Interviewer: Our target is an ACB domain-containing protein from a viral metagenome, and the binder is a nanobody.

Target sequence: METASAFEEVLANLKGVDTDKLSNLSDAIKLDFYKYYKQATVGDCNIPEPYTIYYTAHAKWAAWKSLEGMAIEDAMREYINYYKNYIGGGTAAVVAAVAA

Starting binder: EVQLLESGGGEVQPGGSLRLSCAASGSTSGILLSSWYRQAPGKQREWVSTITRGGSISYAESVKGRFTISRDNAKNTLYLQMSSLRAEDTAVYYCARRGALDYRTLVAPIYWGQGTLVTVKP

Predicted structure:
């Protein structure tokens, strides 16, 4: 299975995931999803470091910045792995994107 | 809010070519993924191709080498050049755009066009 195809399937599946299941994930795990998504969709971090007093913005920036140099395919693969490990369902859930 | 309008569908013979367009209006500054999907009668919607904001391009195996995704950022338009068309390419083709991930909810909003029909007739 191509990594890009699996990445797209995972993104479609997340729309349909029970919000209670997502709310049980730690902020650290959610931040990891964010950083891999940004690396996969933009590439290396291209925004300036926020002041550290802006804790959420700085954490998001630092997480994304930490992936500098990571290939886009690898970022997609890590995102997919996180989905499998923390949300479950390694095969395509086919339904949620159609309902949108 | 983004609004998407596909065009360029129609009837074509096997081996023929079509170019689909998807014009976007509204705010697109947060869009990170621009994609084409398709849905044949009686089938599930399937992913065809994506271009990311960073410029990475990917294709479903079934269309690789025959379809080309591109964009014109000045016109806010996404394209799909389809060549060597086959009967199995018959479907309604949808433009989709996906925004930034809200890391707390893990939702990246997706916006869909209305679709444009492509028919490849024997």
């Amino acid at each position: 299975m191509e990594t890009a195809s699996a990445f797209e399937e995972v993104l479609a599946n997340l729309k349909g995931v029970d919000t209670d299941k997502l709310s049980n994930l730690s902020d650290a795990i959610k931040l990891d999803f964010y950083k891999y998504y940004k690396q996969a969709t933009v590439g290396d971090c291209n925004i300036p470091e926020p002041y550290t007093i802006y804790y959420t913005a700085h954490a998001k920036w630092a997480a994304w910045k930490s992936l500098e140099g990571m290939a886009i395919e690898d970022a997609m693969r890590e995102y997919i792995n996180y989905y499998k490990n923390y949300i479950g369902g390694g095969t395509a859930a086919v339904v949620a994107a159609v309902a949108a | 809010e983004v609004q998407l309008l596909e065009s360029g569908g129609g009837e074509v013979q096997p081996g023929g070519s079509l170019r689909l367009s998807c014009a976007a209006s509204g705010s697109t500054s947060g869009i990170l993924l621009s994609s084409w999907y398709r849905q044949a009668p009686g089938k599930q919607r399937e992913w065809v191709s994506t271009i990311t904001r960073g410029g990475s391009i990917s294709y479903a195996e079934s269309v690789k080498g025959r379809f080309t995704i591109s964009r014109d950022n000045a016109k806010n338009t996404l394209y799909l050049q389809m060549s060597s068309l086959r009967a199995e390419d018959t479907a309604v083709y949808y433009c989709a755009r996906r925004g930034a991930l809200d890391y707390r909810t893990l939702v990246a909003p997706i916006y869909w066009g209305q679709g444009t029909l492509v028919t490849v007739k024997p």

How does it sit?

Designer: Every structure and outcome here comes from computation, not measurement. Numbering is sequential along each chain, with no antibody scheme. The binder's CDR1 and CDR2 gather around target Thr41, while CDR3 lies along the helix bearing target Lys30, Phe33, Tyr34 and Tyr37. Binder Thr50 and the binder's own Tyr37 hydrogen-bond to target Glu8.

Interviewer: Does the nanobody bind better with phenylalanine in place of its Tyr103?

Designer: Yes, better, by prediction, and the mutation is kept. Without its hydroxyl, this CDR3 ring stays against target Lys30 and Leu31 but trades Thr56 and Lys60 for Asp27. That shift alone doesn't explain the gain.

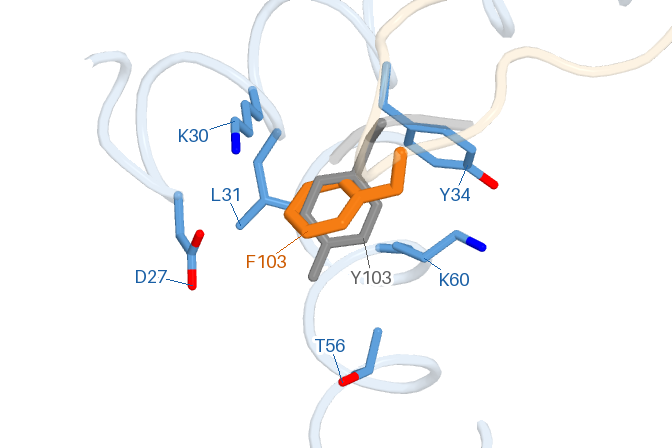
Phenylalanine (orange) in place of binder Tyr103 (gray), with target residues including Asp27, Lys30, Leu31 and Lys60 in blue. In every panel, a dashed line is a polar contact in that particular model; only those that persist from model to model count as bonds in the text.

Interviewer: Tell me what serines in place of Thr52 and Arg53, tyrosine in place of Ala100 and phenylalanine in place of Arg104 do to affinity.

Designer: They lower predicted affinity and are dropped. Both CDR2 serines hydrogen-bond to the backbone of target Thr41, but Arg53's contact with target Val42 disappears. In CDR3, the tyrosine only grazes the target, and the phenylalanine makes a backbone hydrogen bond to target Lys30. The lost packing may matter, though no mutation is isolated.

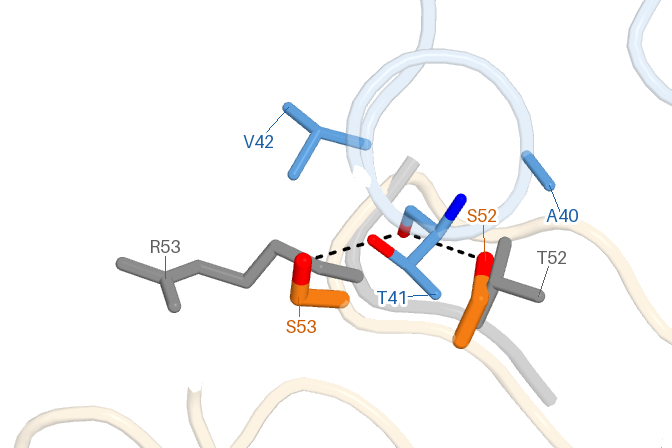
Serines in place of binder Thr52 and Arg53, beside target Ala40, Thr41 and Val42.

Interviewer: Is threonine in place of Leu33 expected to increase affinity?

Designer: No; a large decrease is expected, so leucine stays. This CDR1 residue rests against target Thr41, and with threonine the binder has no reliable placement. A shorter, more polar side chain probably cannot supply the same hydrophobic bulk.

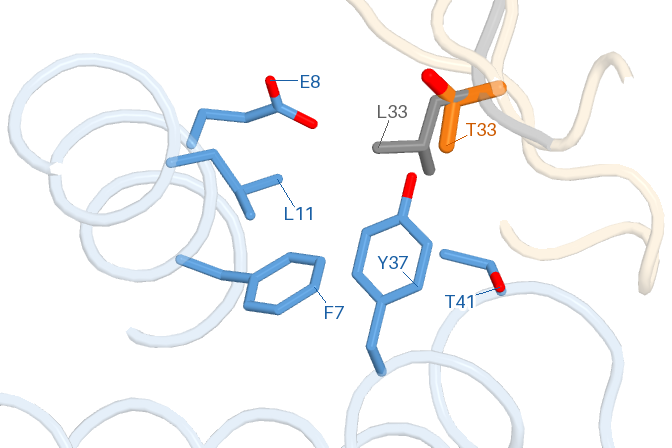
Threonine in place of binder Leu33, near target Phe7, Glu8, Tyr37 and Thr41.

Interviewer: With methionine in place of Phe103, glutamate in place of Val107 and tyrosine in place of Ala108, where does the variant land relative to the best design so far?

Designer: Far below it in the predictions, so it is discarded. Phe103 lay against target Asp27, Lys30 and Leu31, Ala108 met target Tyr37, and Val107 had no lasting partner. After these CDR3 mutations the whole arrangement is uncertain, and I can't single out a cause.

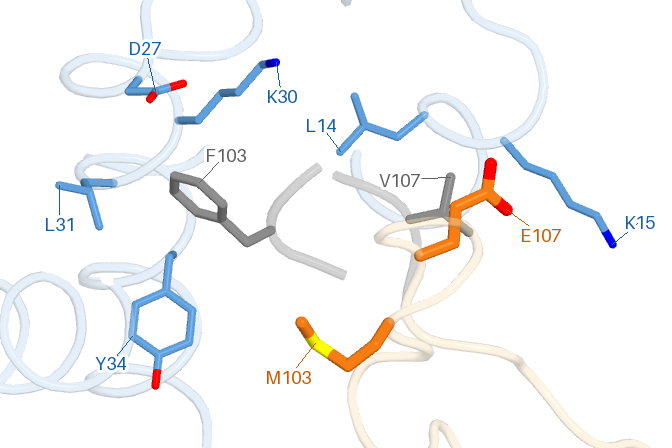
Methionine and glutamate in place of binder Phe103 and Val107, overlaid on the earlier pose near target Lys15, Asp27 and Lys30.

Interviewer: Does isoleucine in place of Arg98 make a weaker or stronger partner?

Designer: Stronger, the prediction suggests, and it carries forward. Either residue at this CDR3 position touches target Leu11, and a nonpolar side chain plausibly suits that leucine better than a charged one. Among other shifts, binder Ser35 gains a hydrogen bond to target Glu8 and binder Leu33 reaches target Phe7, while binder Leu101 leaves target Phe33.

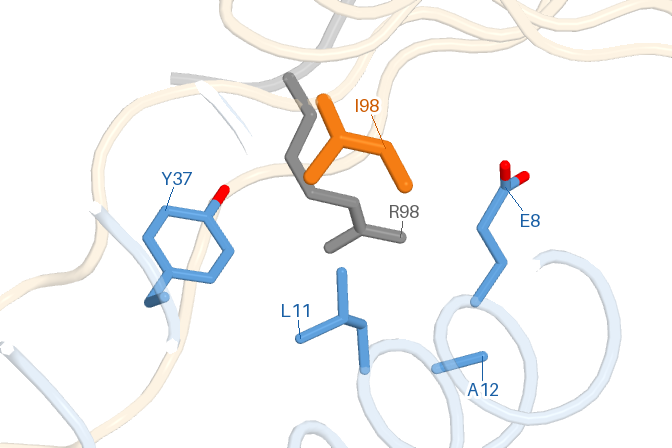
Isoleucine in place of binder Arg98, near target Glu8, Leu11 and Ala12.

Interviewer: Is binding better with aspartate in place of Leu32, tryptophans in place of Arg104 and Val107, and glutamate in place of Ala108?

Designer: No, it is predicted to be far worse, and none is kept. Asp32 and Glu108 form salt bridges with target Lys38 and Lys15 respectively, and Trp104 hydrogen-bonds to target Asp27. But position 107 loses target Lys15, and binder Ser35 and Tyr37 both lose their hydrogen bonds to target Glu8. The new charge pairs apparently cannot compensate.

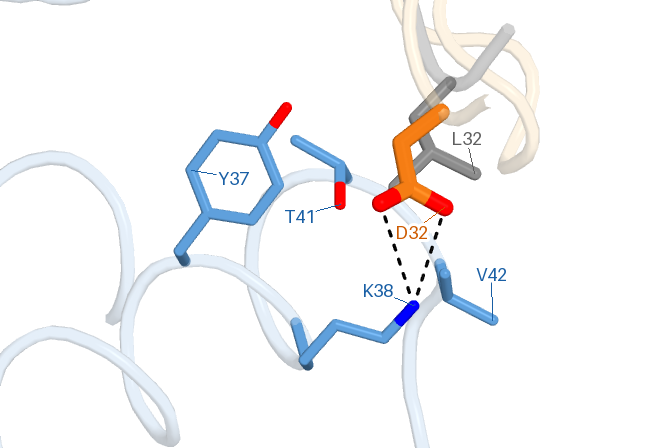
Aspartate in place of binder Leu32, beside target Tyr37, Lys38 and Thr41.

Interviewer: What happens to affinity with alanine in place of Leu32, valine in place of Thr52, lysine in place of Arg53 and glycine in place of Arg104?

Designer: Computed affinity rises, making this the best design so far. The first three preserve their contacts around target Thr41. Where arginine only brushed target Lys30, Gly104 makes a backbone hydrogen bond, perhaps helped by glycine's flexibility. Binder Phe103 also gains target Tyr34, and binder Leu33 exchanges target Thr41 for Glu8. The credit belongs to the set.

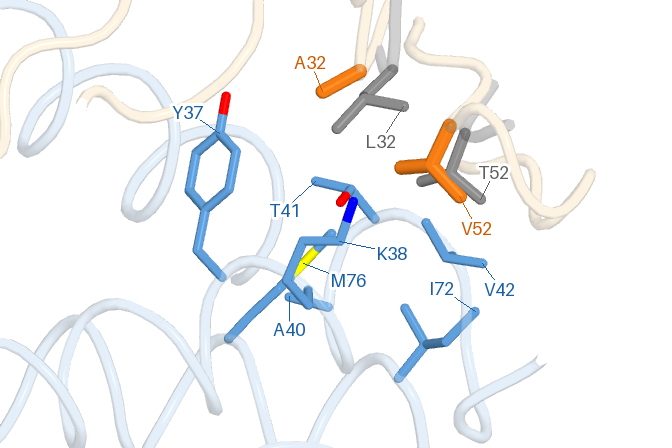
Alanine and valine in place of binder Leu32 and Thr52, near target Tyr37, Thr41 and Ile72.

Interviewer: Should affinity increase with lysine in place of Leu33, serine in place of Gly99, threonine in place of Leu101 and methionine in place of Phe103?

Designer: No; a steep decrease is expected, and the set is dropped. The original residues engaged target Phe7, Tyr34 and Tyr37, among others, and the variant yields no dependable complex. Putting polar groups where two leucines met aromatic rings is a plausible cause, though unproven.

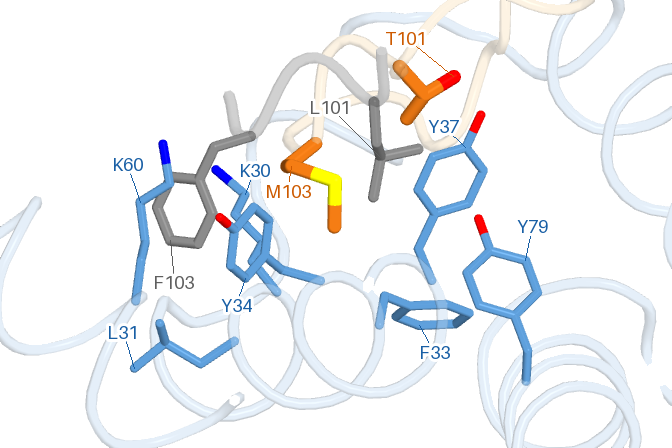
Threonine and methionine in place of binder Leu101 and Phe103, overlaid on the earlier pose near target Leu31, Tyr34 and Tyr37.

Interviewer: Where does the design land with alanine in place of Gly54, tyrosine in place of Ile98 and valine in place of Ala108?

Designer: Above the best design so far, as modelled, so all three stay. Ala54 keeps the backbone hydrogen bond with target Thr41 and adds contact with Val42. Tyr98 retains target Leu11 while hydrogen-bonding to Glu8, a pairing suited to a ring with a polar tip. Val108 settles against target Tyr37, which alanine scarcely reached. Any of these could contribute.

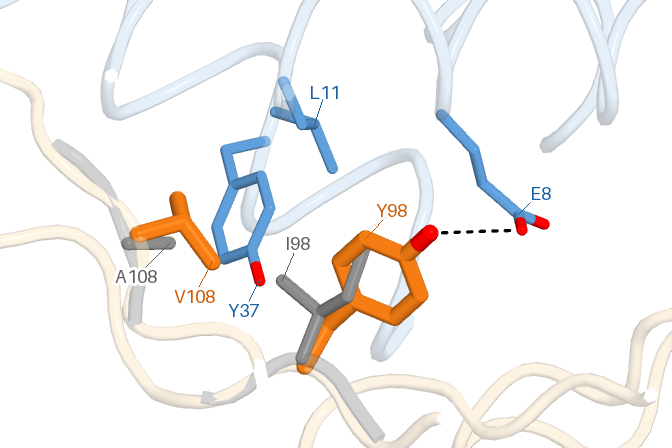
Tyrosine and valine in place of binder Ile98 and Ala108, with target Glu8, Leu11 and Tyr37.

Interviewer: Is the binder weaker or stronger with glutamate in place of Leu106?

Designer: Much weaker, it appears from the prediction, so leucine remains. This CDR3 side chain lies against target Lys30 and Phe33, and with glutamate no convincing binding mode emerges. Despite the nearby lysine, the site seems to need nonpolar packing.

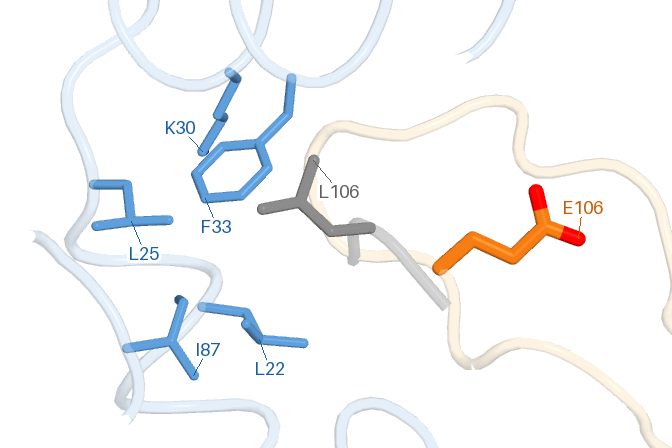
Glutamate in place of binder Leu106, among target Leu22, Lys30 and Phe33.

Interviewer: Does it bind better with phenylalanine in place of Ser35?

Designer: No, far worse in the model, so serine stays. The ring still touches target Glu8 from CDR1, but cannot replace serine's hydrogen bond, and binder Ile110 loses target Ala12. Crowding a carboxylate with a nonpolar group is probably costly.

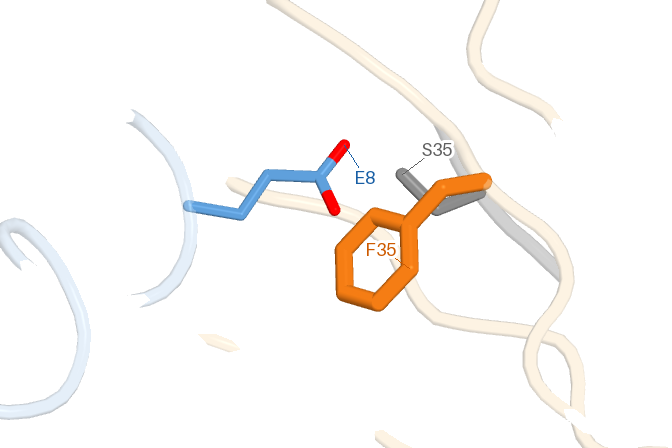
Phenylalanine in place of binder Ser35, beside target Glu8.

Interviewer: Tell me what threonine in place of Val52, isoleucine in place of Tyr98 and proline in place of Val108 do to affinity.

Designer: They are predicted to lower it and aren't retained. Position 52 loses target Ile72, and position 98 loses its hydrogen bond to target Glu8. Proline keeps target Tyr37 and adds Leu11, but elsewhere CDR3 gives up contacts, including Gly104's backbone bond to target Lys30. The cost may be spread across several sites.

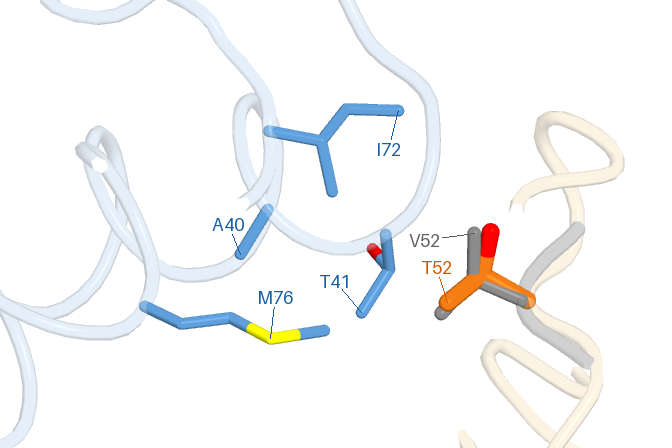
Threonine in place of binder Val52, near target Thr41, Ile72 and Met76.

Interviewer: Is an increase expected from glycines in place of Ala54 and Ser56, arginine in place of Gly104 and proline in place of Val108?

Designer: No; a decrease is expected, and these are dropped too. The CDR2 glycines have no side chains to offer, and contacts with target Val42 and Ile72 vanish. Arg104 loses the backbone hydrogen bonds to target Ser23 and Lys30. Proline again adds target Leu11, but neither trial separates its effect from the others.

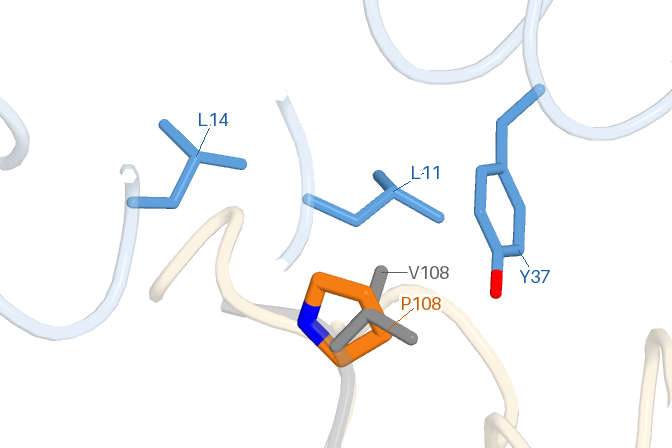
Proline in place of binder Val108, near target Leu11, Leu14 and Tyr37.

Interviewer: Where does phenylalanine in place of Leu106 land?

Designer: Far below the best design so far, by prediction, and it is rejected. Leucine fitted against target Lys30 and Phe33, whereas this variant cannot be placed with confidence. Since both glutamate and a larger hydrophobe fail, shape probably matters as well as polarity.

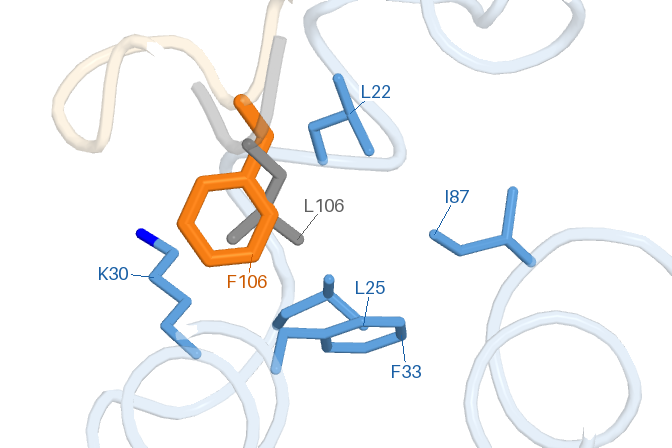
Phenylalanine in place of binder Leu106, among target Leu22, Lys30 and Phe33.

Interviewer: Does restoring tyrosine in place of Phe103 give a weaker or stronger partner?

Designer: Apparently neither, as computed, so phenylalanine stays. Tyrosine keeps target Lys30, Leu31, Tyr34 and Lys60, losing only Thr56. Phenylalanine's earlier advantage seems to depend on the surrounding sequence.

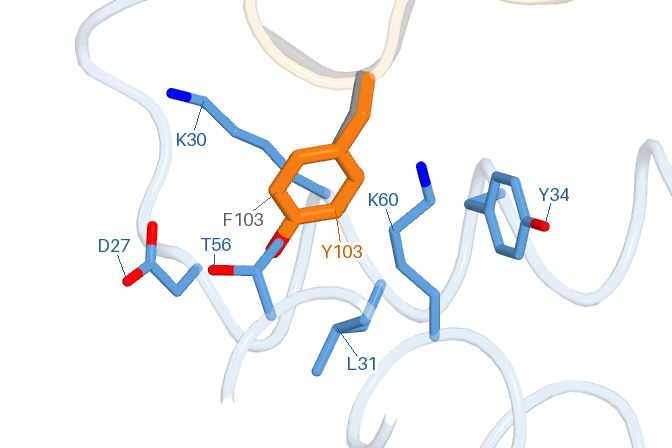
Tyrosine in place of binder Phe103, near target Lys30, Tyr34, Thr56 and Lys60.

Interviewer: Is binding better with leucine back in place of Ala32?

Designer: No, it is predicted to be about the same, and alanine remains. Both touch target Tyr37 and Thr41, so the extra bulk seems to add little. That hints that the earlier gain involving Ala32 came from its companion mutations.

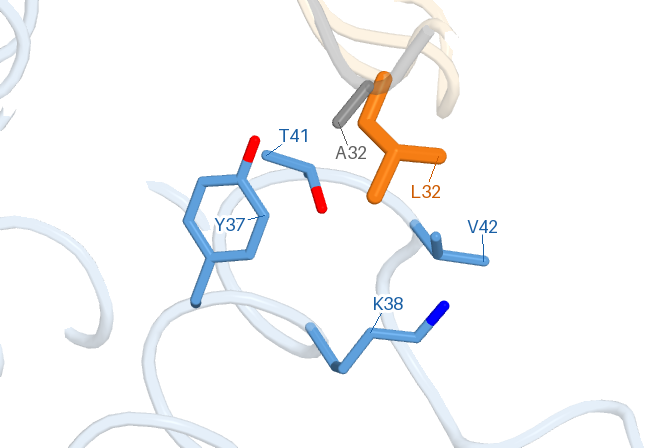
Leucine in place of binder Ala32, beside target Tyr37, Lys38 and Thr41.

Interviewer: What do proline in place of Ala32, serine in place of Ala54 and aspartate in place of Pro109 do to affinity?

Designer: They lower modelled affinity sharply and are discarded. Pro32 keeps alanine's contacts, and CDR3 position 109 only skims target Lys15 either way. Ser54, however, loses the backbone hydrogen bond with target Thr41, and binder Val52 leaves target Ile72. A loosened CDR2 may be responsible, though adding and removing prolines could also alter the loops.

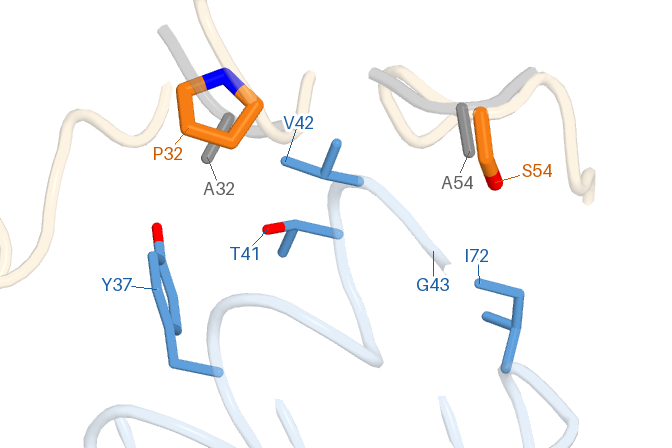
Proline and serine in place of binder Ala32 and Ala54, near target Tyr37, Thr41, Val42 and Ile72.

Interviewer: Is threonine in place of Phe103 expected to increase affinity?

Designer: No; essentially no change is expected, and phenylalanine is retained. Threonine keeps target Tyr34 while giving up Lys30, Leu31, Thr56 and Lys60. The ring's broad contact apparently contributes less than its extent suggests.

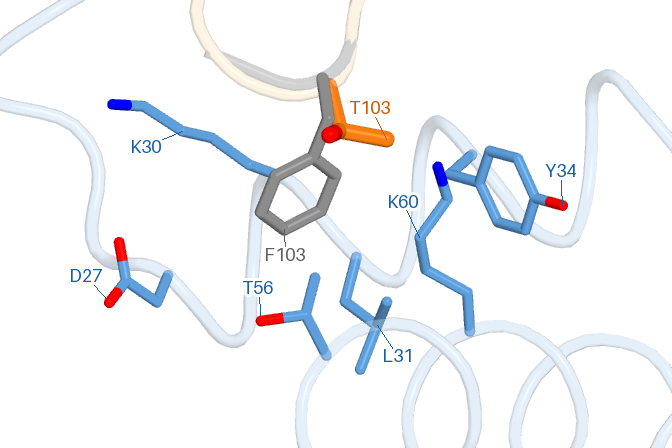
Threonine in place of binder Phe103, near target Lys30, Leu31, Tyr34 and Lys60.

Interviewer: Which design is best overall?

Designer: The one carrying Ala32, Val52, Lys53, Ala54, Tyr98, Phe103, Gly104 and Val108. It is predicted to bind far better than the start, with a confidently modelled interface.

Final sequence: EVQLLESGGGEVQPGGSLRLSCAASGSTSGIALSSWYRQAPGKQREWVSTIVKAGSISYAESVKGRFTISRDNAKNTLYLQMSSLRAEDTAVYYCARYGALDFGTLVVPIYWGQGTLVTVKP

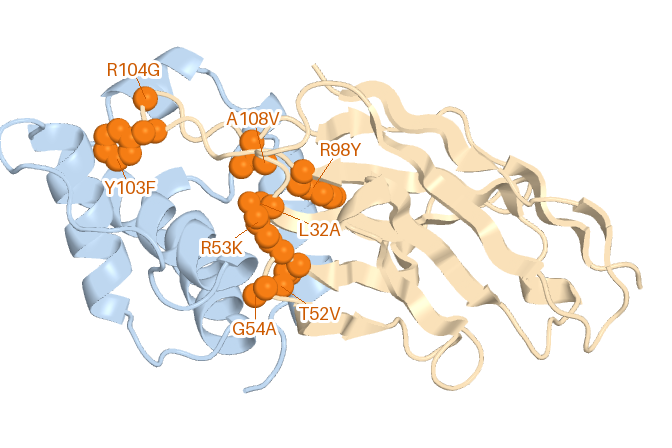
The whole final complex, with the target pale blue, the binder pale orange and side chains that differ from the start as orange spheres.

Interviewer: What does this target want from a binder?

Designer: The predictions favor hydroxyl groups around target Glu8, supplied by binder Ser35, Tyr37, Thr50 and Tyr98, with an uncharged residue at 98 covering target Leu11. They favor a CDR2 whose backbone bonds to target Thr41 through positions 53 and 54, with compact side chains against target Val42 and Ile72. Leucine is preferred at binder positions 33 and 106. Nonpolar Leu101 and Val108 against target Tyr37, and glycine at 104, also look useful, though that evidence comes from combined mutations.

Binder position 32 accepts alanine or leucine, and in the final design 103 accepts phenylalanine, tyrosine or threonine. The predictions argue against polar replacements for Leu33, an acid or aromatic ring at 106, a bulky hydrophobe at 35, and new salt bridges that come at the expense of the hydrogen bonds to target Glu8.